# Minibinder mutations against a Pseudomonas NIPSNAP family protein

The binder covers a mostly helical surface on a NIPSNAP family protein from Pseudomonas. Charged and nonpolar side chains share this face, which borders a recess lined with aromatic residues from helices and strands. The 93-residue minibinder meets it with its first and fifth helices, a short loop and its C-terminal tail.

Target sequence: MITCHVKYIVDPFQLPAFEAYSRQWIGLVTRMGGQHHGYFLPAEGANNIAYCLFSFPSLAAYEQYRRQAETDPECIAAVATATEQRFILSYERSFLKPLLG

Starting binder: SLSDEEQFAILFEAFKLYAKLLPEMIASARRILEAEGRGDKAAELFERLITAASKGDEKTAYKVRREIQRKTGMSLSEVVAVLRKTVRDRMPQ

Predicted complex (target, then binder):
Amino acid sequence: MITCHVKYIVDPFQLPAFEAYSRQWIGLVTRMGGQHHGYFLPAEGANNIAYCLFSFPSLAAYEQYRRQAETDPECIAAVATATEQRFILSYERSFLKPLLG
Amino acid sequence: SLSDEEQFAILFEAFKLYAKLLPEMIASARRILEAEGRGDKAAELFERLITAASKGDEKTAYKVRREIQRKTGMSLSEVVAVLRKTVRDRMPQ
Repeated sequence: MITCHVKYIVDPFQLPAFEAYSRQWIGLVTRMGGQHHGYFLPAEGANNIAYCLFSFPSLAAYEQYRRQAETDPECIAAVATATEQRFILSYERSFLKPLLG
Repeated sequence: SLSDEEQFAILFEAFKLYAKLLPEMIASARRILEAEGRGDKAAELFERLITAASKGDEKTAYKVRREIQRKTGMSLSEVVAVLRKTVRDRMPQ
């Protein structure tokens, strides 16, 4: 089991747009075989940092999800919206071993 | 599973949708080609292909795709792979 962690720097004046994007990607990752653990949005402290966590059985399974996403019209359209509105300013992707109790 | 022709058609539409990121897409394609050991000739041809696709110019895009294959020896599968990786670079997750 491998967990993908994404840290987003978001436009704090466009959080509703980022929330809509996040809801789409929970569904898209799940449809492509991932276990989504959710998005974590600004609450206290910094107003422009968000995270998501989702898992696949292996890095090979994650790679297959990325291969599917490259030609998935819904994934393409979701990124097009983020591109047009520029609510994601930067991001960092990391892969972690889950330890869940 | 999708054929190489079907994937190309989808990727053409993606480049059209991502037209505002044309410089970033060209830069990504160049980095991918350099990592695969392809020369400046391939990079120039892929820039023309992606530029045509971003404008919705299907005729020019298909013409340049054939030119890439002829001048670099790349298969359609190899051309599509570069385009797929370019689109992947636009996806945060």

All structures and outcomes here are computed, reflecting a model's assessment of the interface rather than any measurement. Each mutation is made in the binder and compared with the working design, the best sequence so far.

Design 1. Pro92Phe changes a tail residue that rests against target Tyr91 and hydrogen-bonds through its backbone to target Arg93. The mutation is predicted to be strongly deleterious. Phe92 reaches target Ala82, Ile88 and Tyr91, and its backbone bonds to Tyr8 instead. Backbone bonds at binder Met91 and Gln93 change too, suggesting that replacing the rigid proline with a bulky ring distorts the tail.

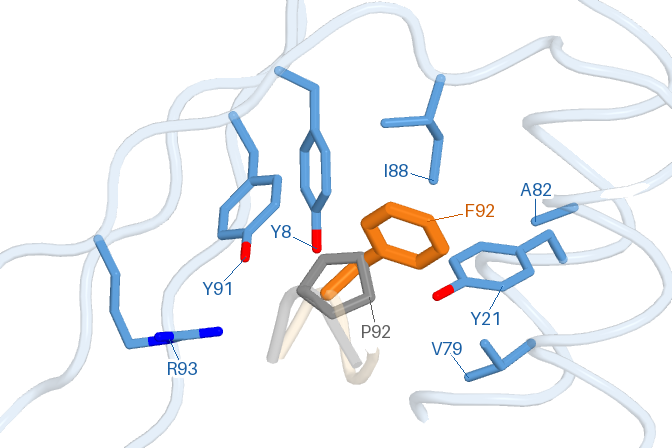
Pro92Phe near target Tyr8, Ile88, Tyr91 and Arg93, with the old side chain gray, the new one orange and target residues blue. Only one of the repeated predictions is pictured each time, with dashes for its possible hydrogen bonds; a bond that most other predictions lack is treated as absent in the text.

Design 2. Arg90Lys alters the end of helix 5, where the arginine only grazes target Val79. The modelled interaction gets much weaker. Lysine grazes the same residue, while binder Gln93 loses a backbone bond to target Arg66. These small differences do not readily explain so large a drop.

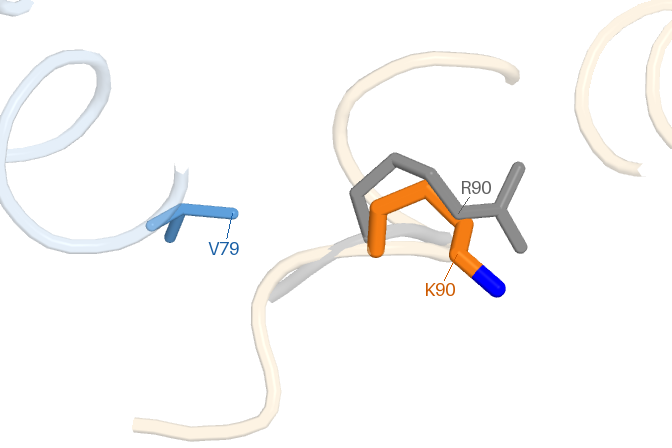
Arg90Lys beside target Val79.

Design 3. Arg90Asn replaces the same arginine, with its marginal contact to target Val79. This ranks far better and becomes the working design. Asn90 only brushes target Val79 and Tyr91, but binder Met91 gains contact with target Trp25, Pro92 with Val79, and Arg84 bonds to the backbone of Arg67. Some contacts with target Thr71 and Glu70 lapse. A short, neutral residue may let the tail settle better than either long, positive one does.

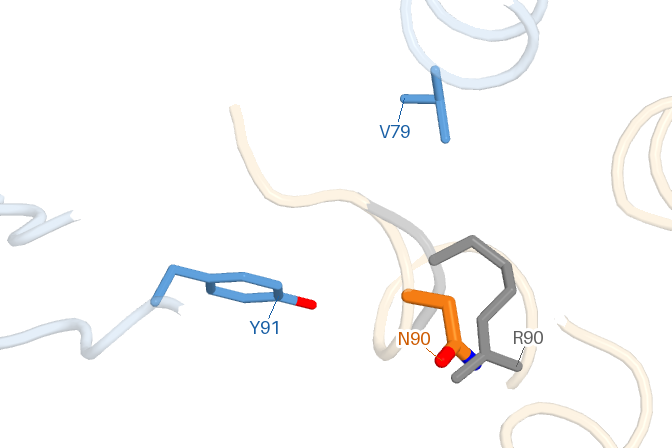
Arg90Asn with target Val79 and Tyr91.

Design 4. Val87Arg lengthens a helix 5 residue that lightly touches target Glu70. The predicted effect is severely deleterious. The model cannot place this binder reliably, so there are no new contacts to interpret. Despite the nearby negative charge, there may be too little room for arginine.

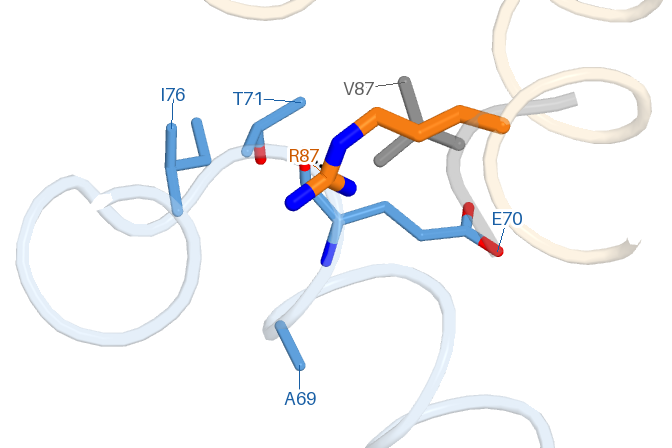
Val87Arg with target Ala69, Glu70, Thr71 and Ile76.

Design 5. Gln93His changes the binder's last residue, which lies against target Trp25, Tyr65 and Arg66. It hydrogen-bonds to target Tyr62, Tyr65 and Arg93, and through its backbone to Tyr8, Tyr21 and Tyr39. The design ranks far worse. Histidine touches target Trp25 and Phe54 and bonds to Tyr39 and Arg93, but the other tyrosine bonds disappear. Its ring probably cannot match the reach and geometry of glutamine's flexible amide.

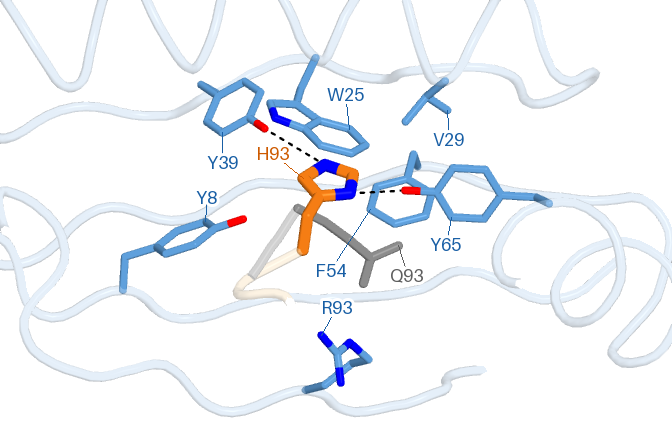
Gln93His among target Tyr8, Trp25, Tyr39, Phe54, Tyr65 and Arg93.

Design 6. Lys20Arg affects the loop after helix 1, where lysine forms a salt bridge with target Glu84. The change is predicted to be neutral, and lysine stays. Arginine keeps the bridge and adds a bond to the Glu84 backbone, but also approaches the positive target Arg86. Gain and repulsion may cancel.

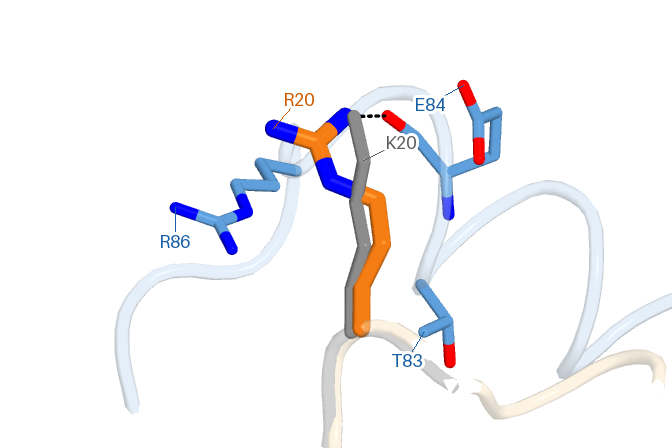
Lys20Arg with target Thr83, Glu84 and Arg86.

Design 7. Lys20Ser shortens the same lysine, the partner of target Glu84. The modelled interaction gets weaker. Serine makes only glancing contact with target Thr83 and Arg86, and the missing salt bridge is the likely cost.

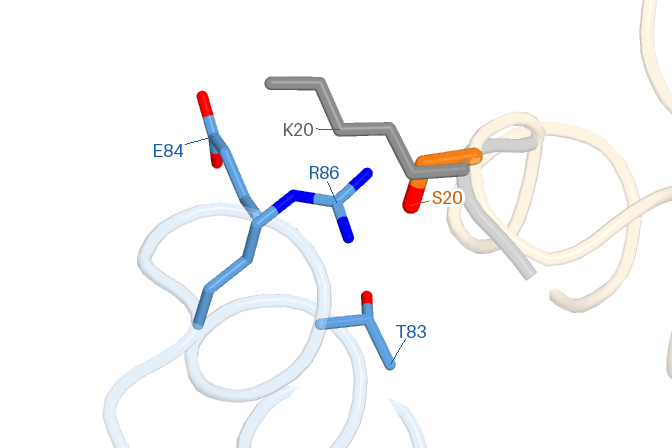
Lys20Ser with target Thr83, Glu84 and Arg86.

Design 8. Gln93Phe returns to the terminal glutamine, with its bonds to the target's tyrosines and Arg93. It ranks much worse than the working design. Phenylalanine lies against target Trp25, Tyr65, Arg66, Ala69 and Val79 and makes backbone bonds to Arg66 and Arg93, yet bonds to no tyrosine. As with histidine, ring packing seems a poor substitute for the polar network.

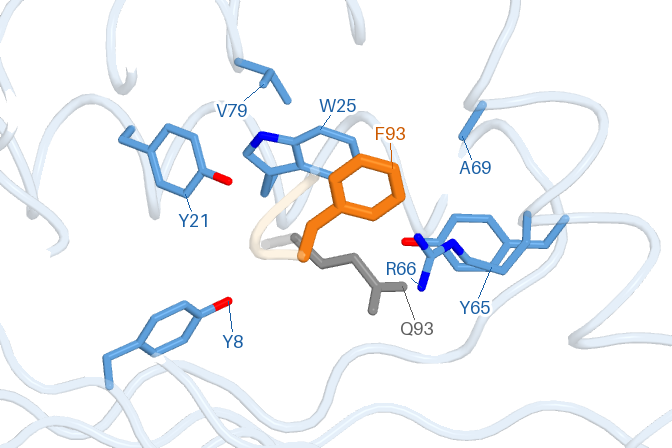
Gln93Phe among target Tyr8, Tyr21, Trp25, Tyr65 and Arg66.

Design 9. Leu11His changes a helix 1 residue that skims target Glu70 and Thr71. A large deleterious effect is predicted. Histidine sits against Thr71 and the helix shifts: binder Ala14 moves from target Ile76 to Thr71, and Leu17 from Ala80 to Pro73 and Ile76. The polar ring appears to push the helix out of register.

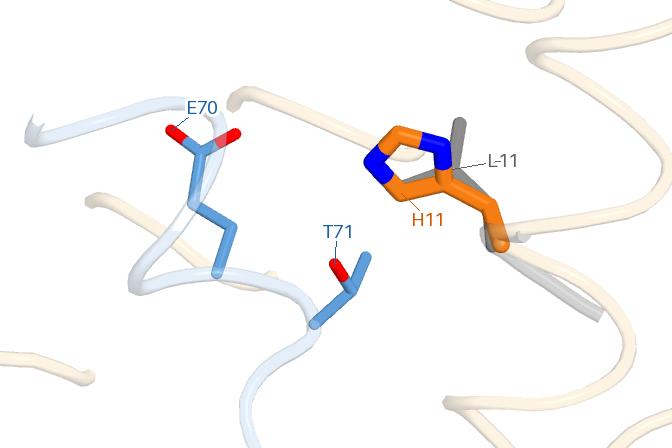
Leu11His with target Glu70 and Thr71, the old binder laid onto the new pose.

Design 10. Met91Tyr replaces a tail residue nestled among target Trp25, Ala69, Cys75 and Val79, with backbone bonds to Arg66 and Arg93. The modelled interaction weakens sharply. Tyrosine still reaches Trp25 and Val79 but loses Ala69, Cys75 and the Arg66 bond, and binder Gln93 rearranges its bonds. This nonpolar pocket probably fits a flexible chain better than a broad ring.

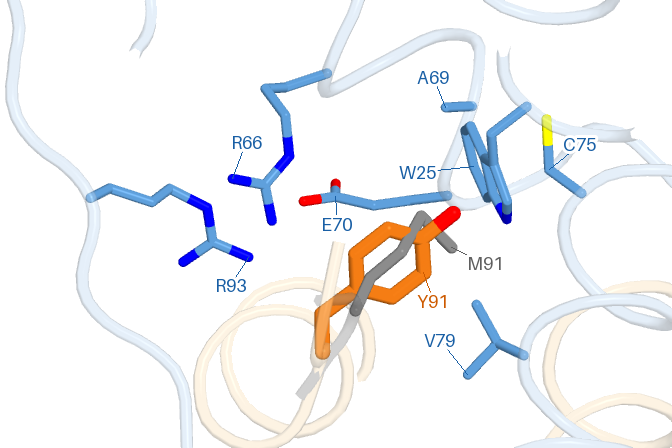
Met91Tyr among target Trp25, Arg66, Ala69, Cys75 and Val79.

Design 11. Arg88Lys swaps a helix 5 residue that forms salt bridges with target Glu63 and Glu70 and a backbone bond with Arg66. The result ranks far worse. Lysine keeps the backbone bond and still touches Arg66 and Glu70, but neither bridge survives. Spanning the glutamates appears to take arginine's longer side chain and broad guanidinium group.

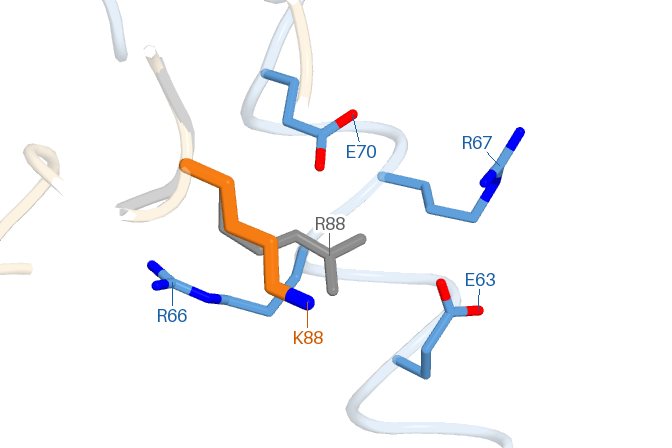
Arg88Lys with target Glu63, Arg66, Arg67 and Glu70.

Design 12. Pro92Phe is now made with Asn90 in place, where the proline contacts target Val79, Ile88 and Tyr91. It is predicted to be strongly deleterious here too. Phenylalanine adds target Ala82 and Thr83 and backbone bonds to Tyr8 and Tyr91, but binder Met91 loses target Trp25 and its bond to Arg66. Extra local contact again seems to come at the neighbor's expense.

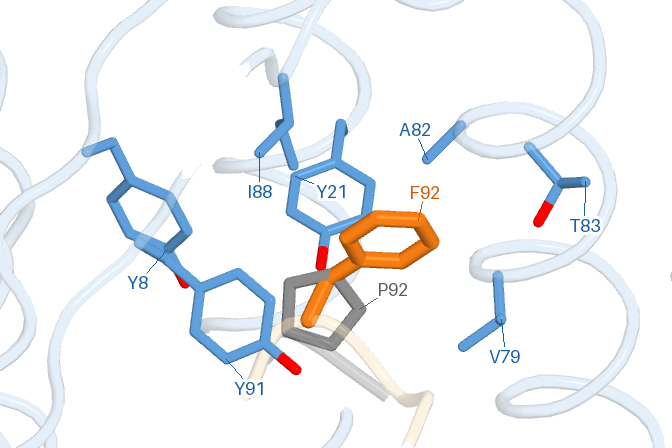
Pro92Phe with target Tyr8, Val79, Ala82, Thr83, Ile88 and Tyr91.

Design 13. Leu21Trp enlarges a loop residue that leans on target Thr83. The modelled interaction becomes far weaker. Tryptophan spreads over target Val79, Ala82 and Thr83, while binder Arg84 loses its bond to the backbone of target Arg67. The bulk may tilt the binder, though the contacts leave the size of the loss unexplained.

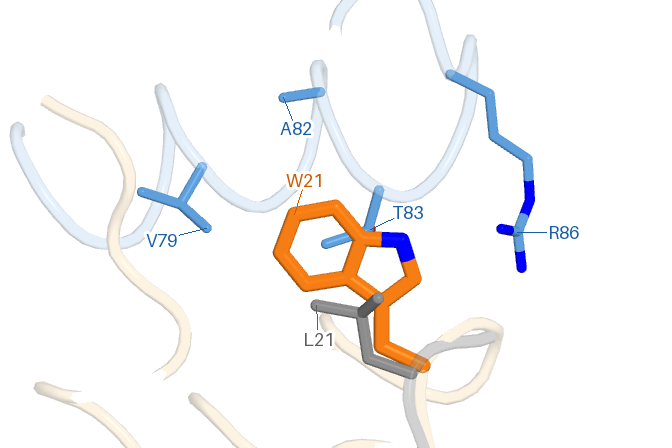
Leu21Trp with target Val79, Ala82, Thr83 and Arg86.

Design 14. Ala14Trp puts a large ring where helix 1 meets target Ile76 with just a methyl group. It ranks much worse. No dependable pose emerges, plausibly because the helices lie too close together to admit tryptophan.

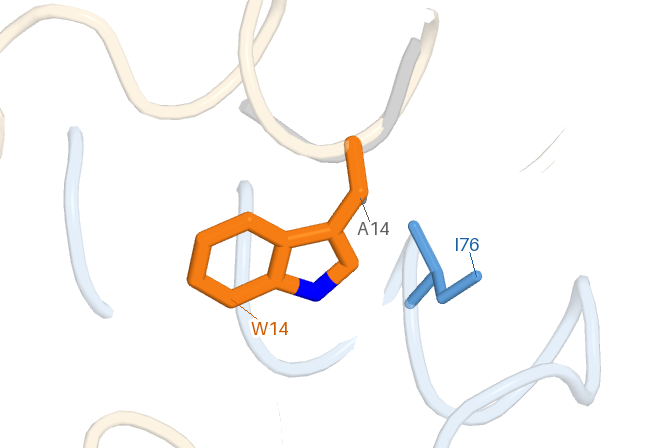
Ala14Trp beside target Ile76.

Design 15. Leu2Val shortens an N-terminal residue in faint contact with target Thr71. The mutation is predicted to be deleterious. Valine has no consistent contact with the target. Binder Leu11 moves against Thr71 and Arg84 loses its bond to the backbone of target Arg67, so the cause may be an indirect shift.

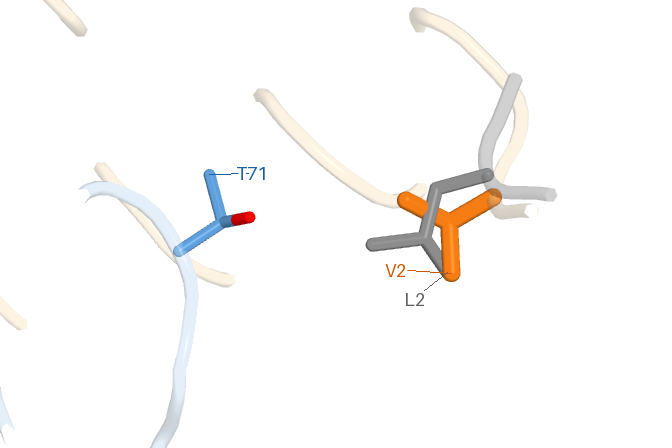
Leu2Val with target Thr71.

Design 16. Tyr18Phe removes the hydroxyl from a helix 1 ring that covers target Ile76, Val79 and Ala80 and hydrogen-bonds to the Ile76 backbone. The modelled interaction gets stronger, and this becomes the working design. Phenylalanine keeps the packing without the bond. Binder Met91 trades target Trp25 for Glu70 and Ile76, and Gln93 gains a bond to target Arg66. The patch apparently suits a wholly nonpolar ring, which may also leave Met91 more room.

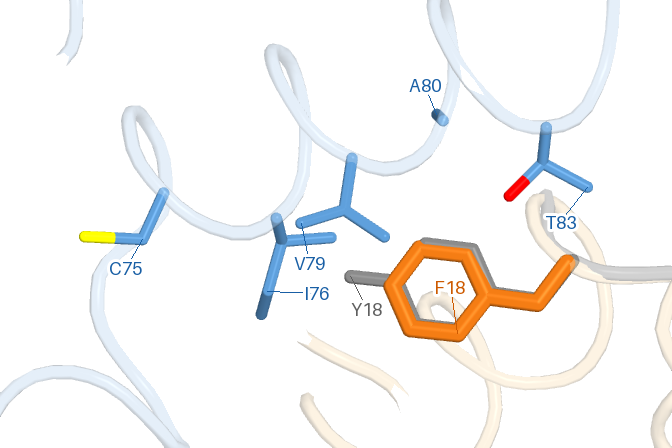
Tyr18Phe with target Cys75, Ile76, Val79, Ala80 and Thr83.

Design 17. Lys20Glu reverses the charge of a residue that now bonds to both the side chain and the backbone of target Glu84. The design ranks worse. Glutamate touches target Thr83 and forms a salt bridge with Arg86, while binder Met91 slips from target Glu70 and Ile76 back to Trp25. Taken with arginine and serine, this suggests that pairing with Glu84 is what counts here.

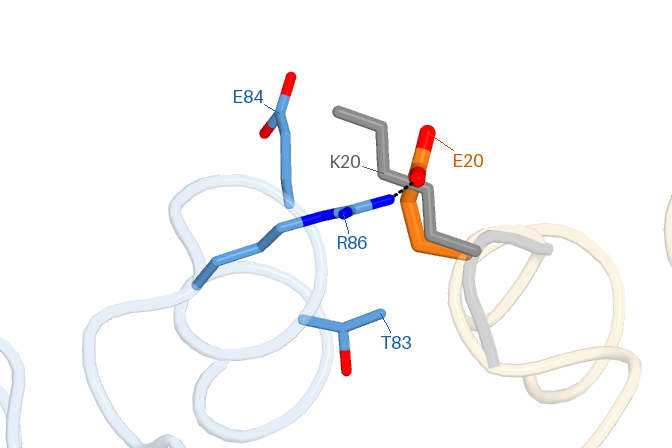
Lys20Glu with target Thr83, Glu84 and Arg86.

Design 18. Asp4Leu changes an early helix 1 residue that has no lasting contact with the target. The predicted effect is neutral, and aspartate stays. Leucine does not engage the target either, which probably explains the unchanged ranking.

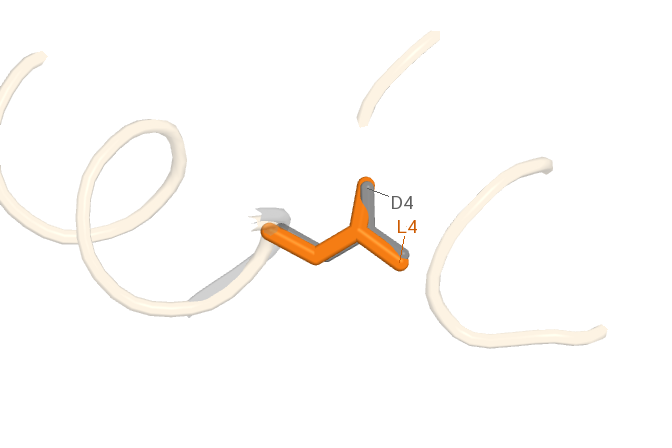
Asp4Leu, with no target residue close enough to draw.

The best design overall is design 16, carrying Tyr18Phe + Arg90Asn. It ranks far better than the starting binder, and its predicted interface is confident.

Final binder: SLSDEEQFAILFEAFKLFAKLLPEMIASARRILEAEGRGDKAAELFERLITAASKGDEKTAYKVRREIQRKTGMSLSEVVAVLRKTVRDNMPQ

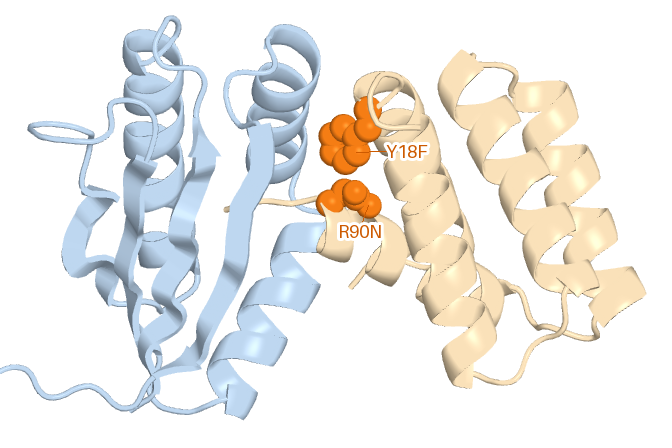
The whole final complex, with the target pale blue, the binder pale orange and the side chains that differ from the start as orange spheres.

The predictions favor a closely fitted nonpolar face over target Ile76, Val79, Ala80 and Thr83, supplied by binder Ala14, Leu17, Phe18 and Leu21. Position 14 does better small, position 18 without a hydroxyl, and position 11 with leucine rather than histidine. Beside this face, they favor positive partners for the target's glutamates: lysine or arginine at binder position 20 for Glu84, and arginine specifically at 88 for Glu63 and Glu70. Binder Arg84 also pairs with Glu70, though it is never varied.

In the tail, the predictions favor a flexible Met91 in the nonpolar pocket, a compact Pro92, and Gln93 hydrogen-bonding among the target's tyrosines, all preceded by a short, neutral Asn90. The changes they disfavor include rings at binder positions 91 to 93, tryptophan at 14 or 21, arginine at 87, lysine at 90, valine at 2 and loss of the positive charge at 20. On this surface, a larger side chain that touches more of the target is repeatedly predicted to do worse than the smaller one already in place.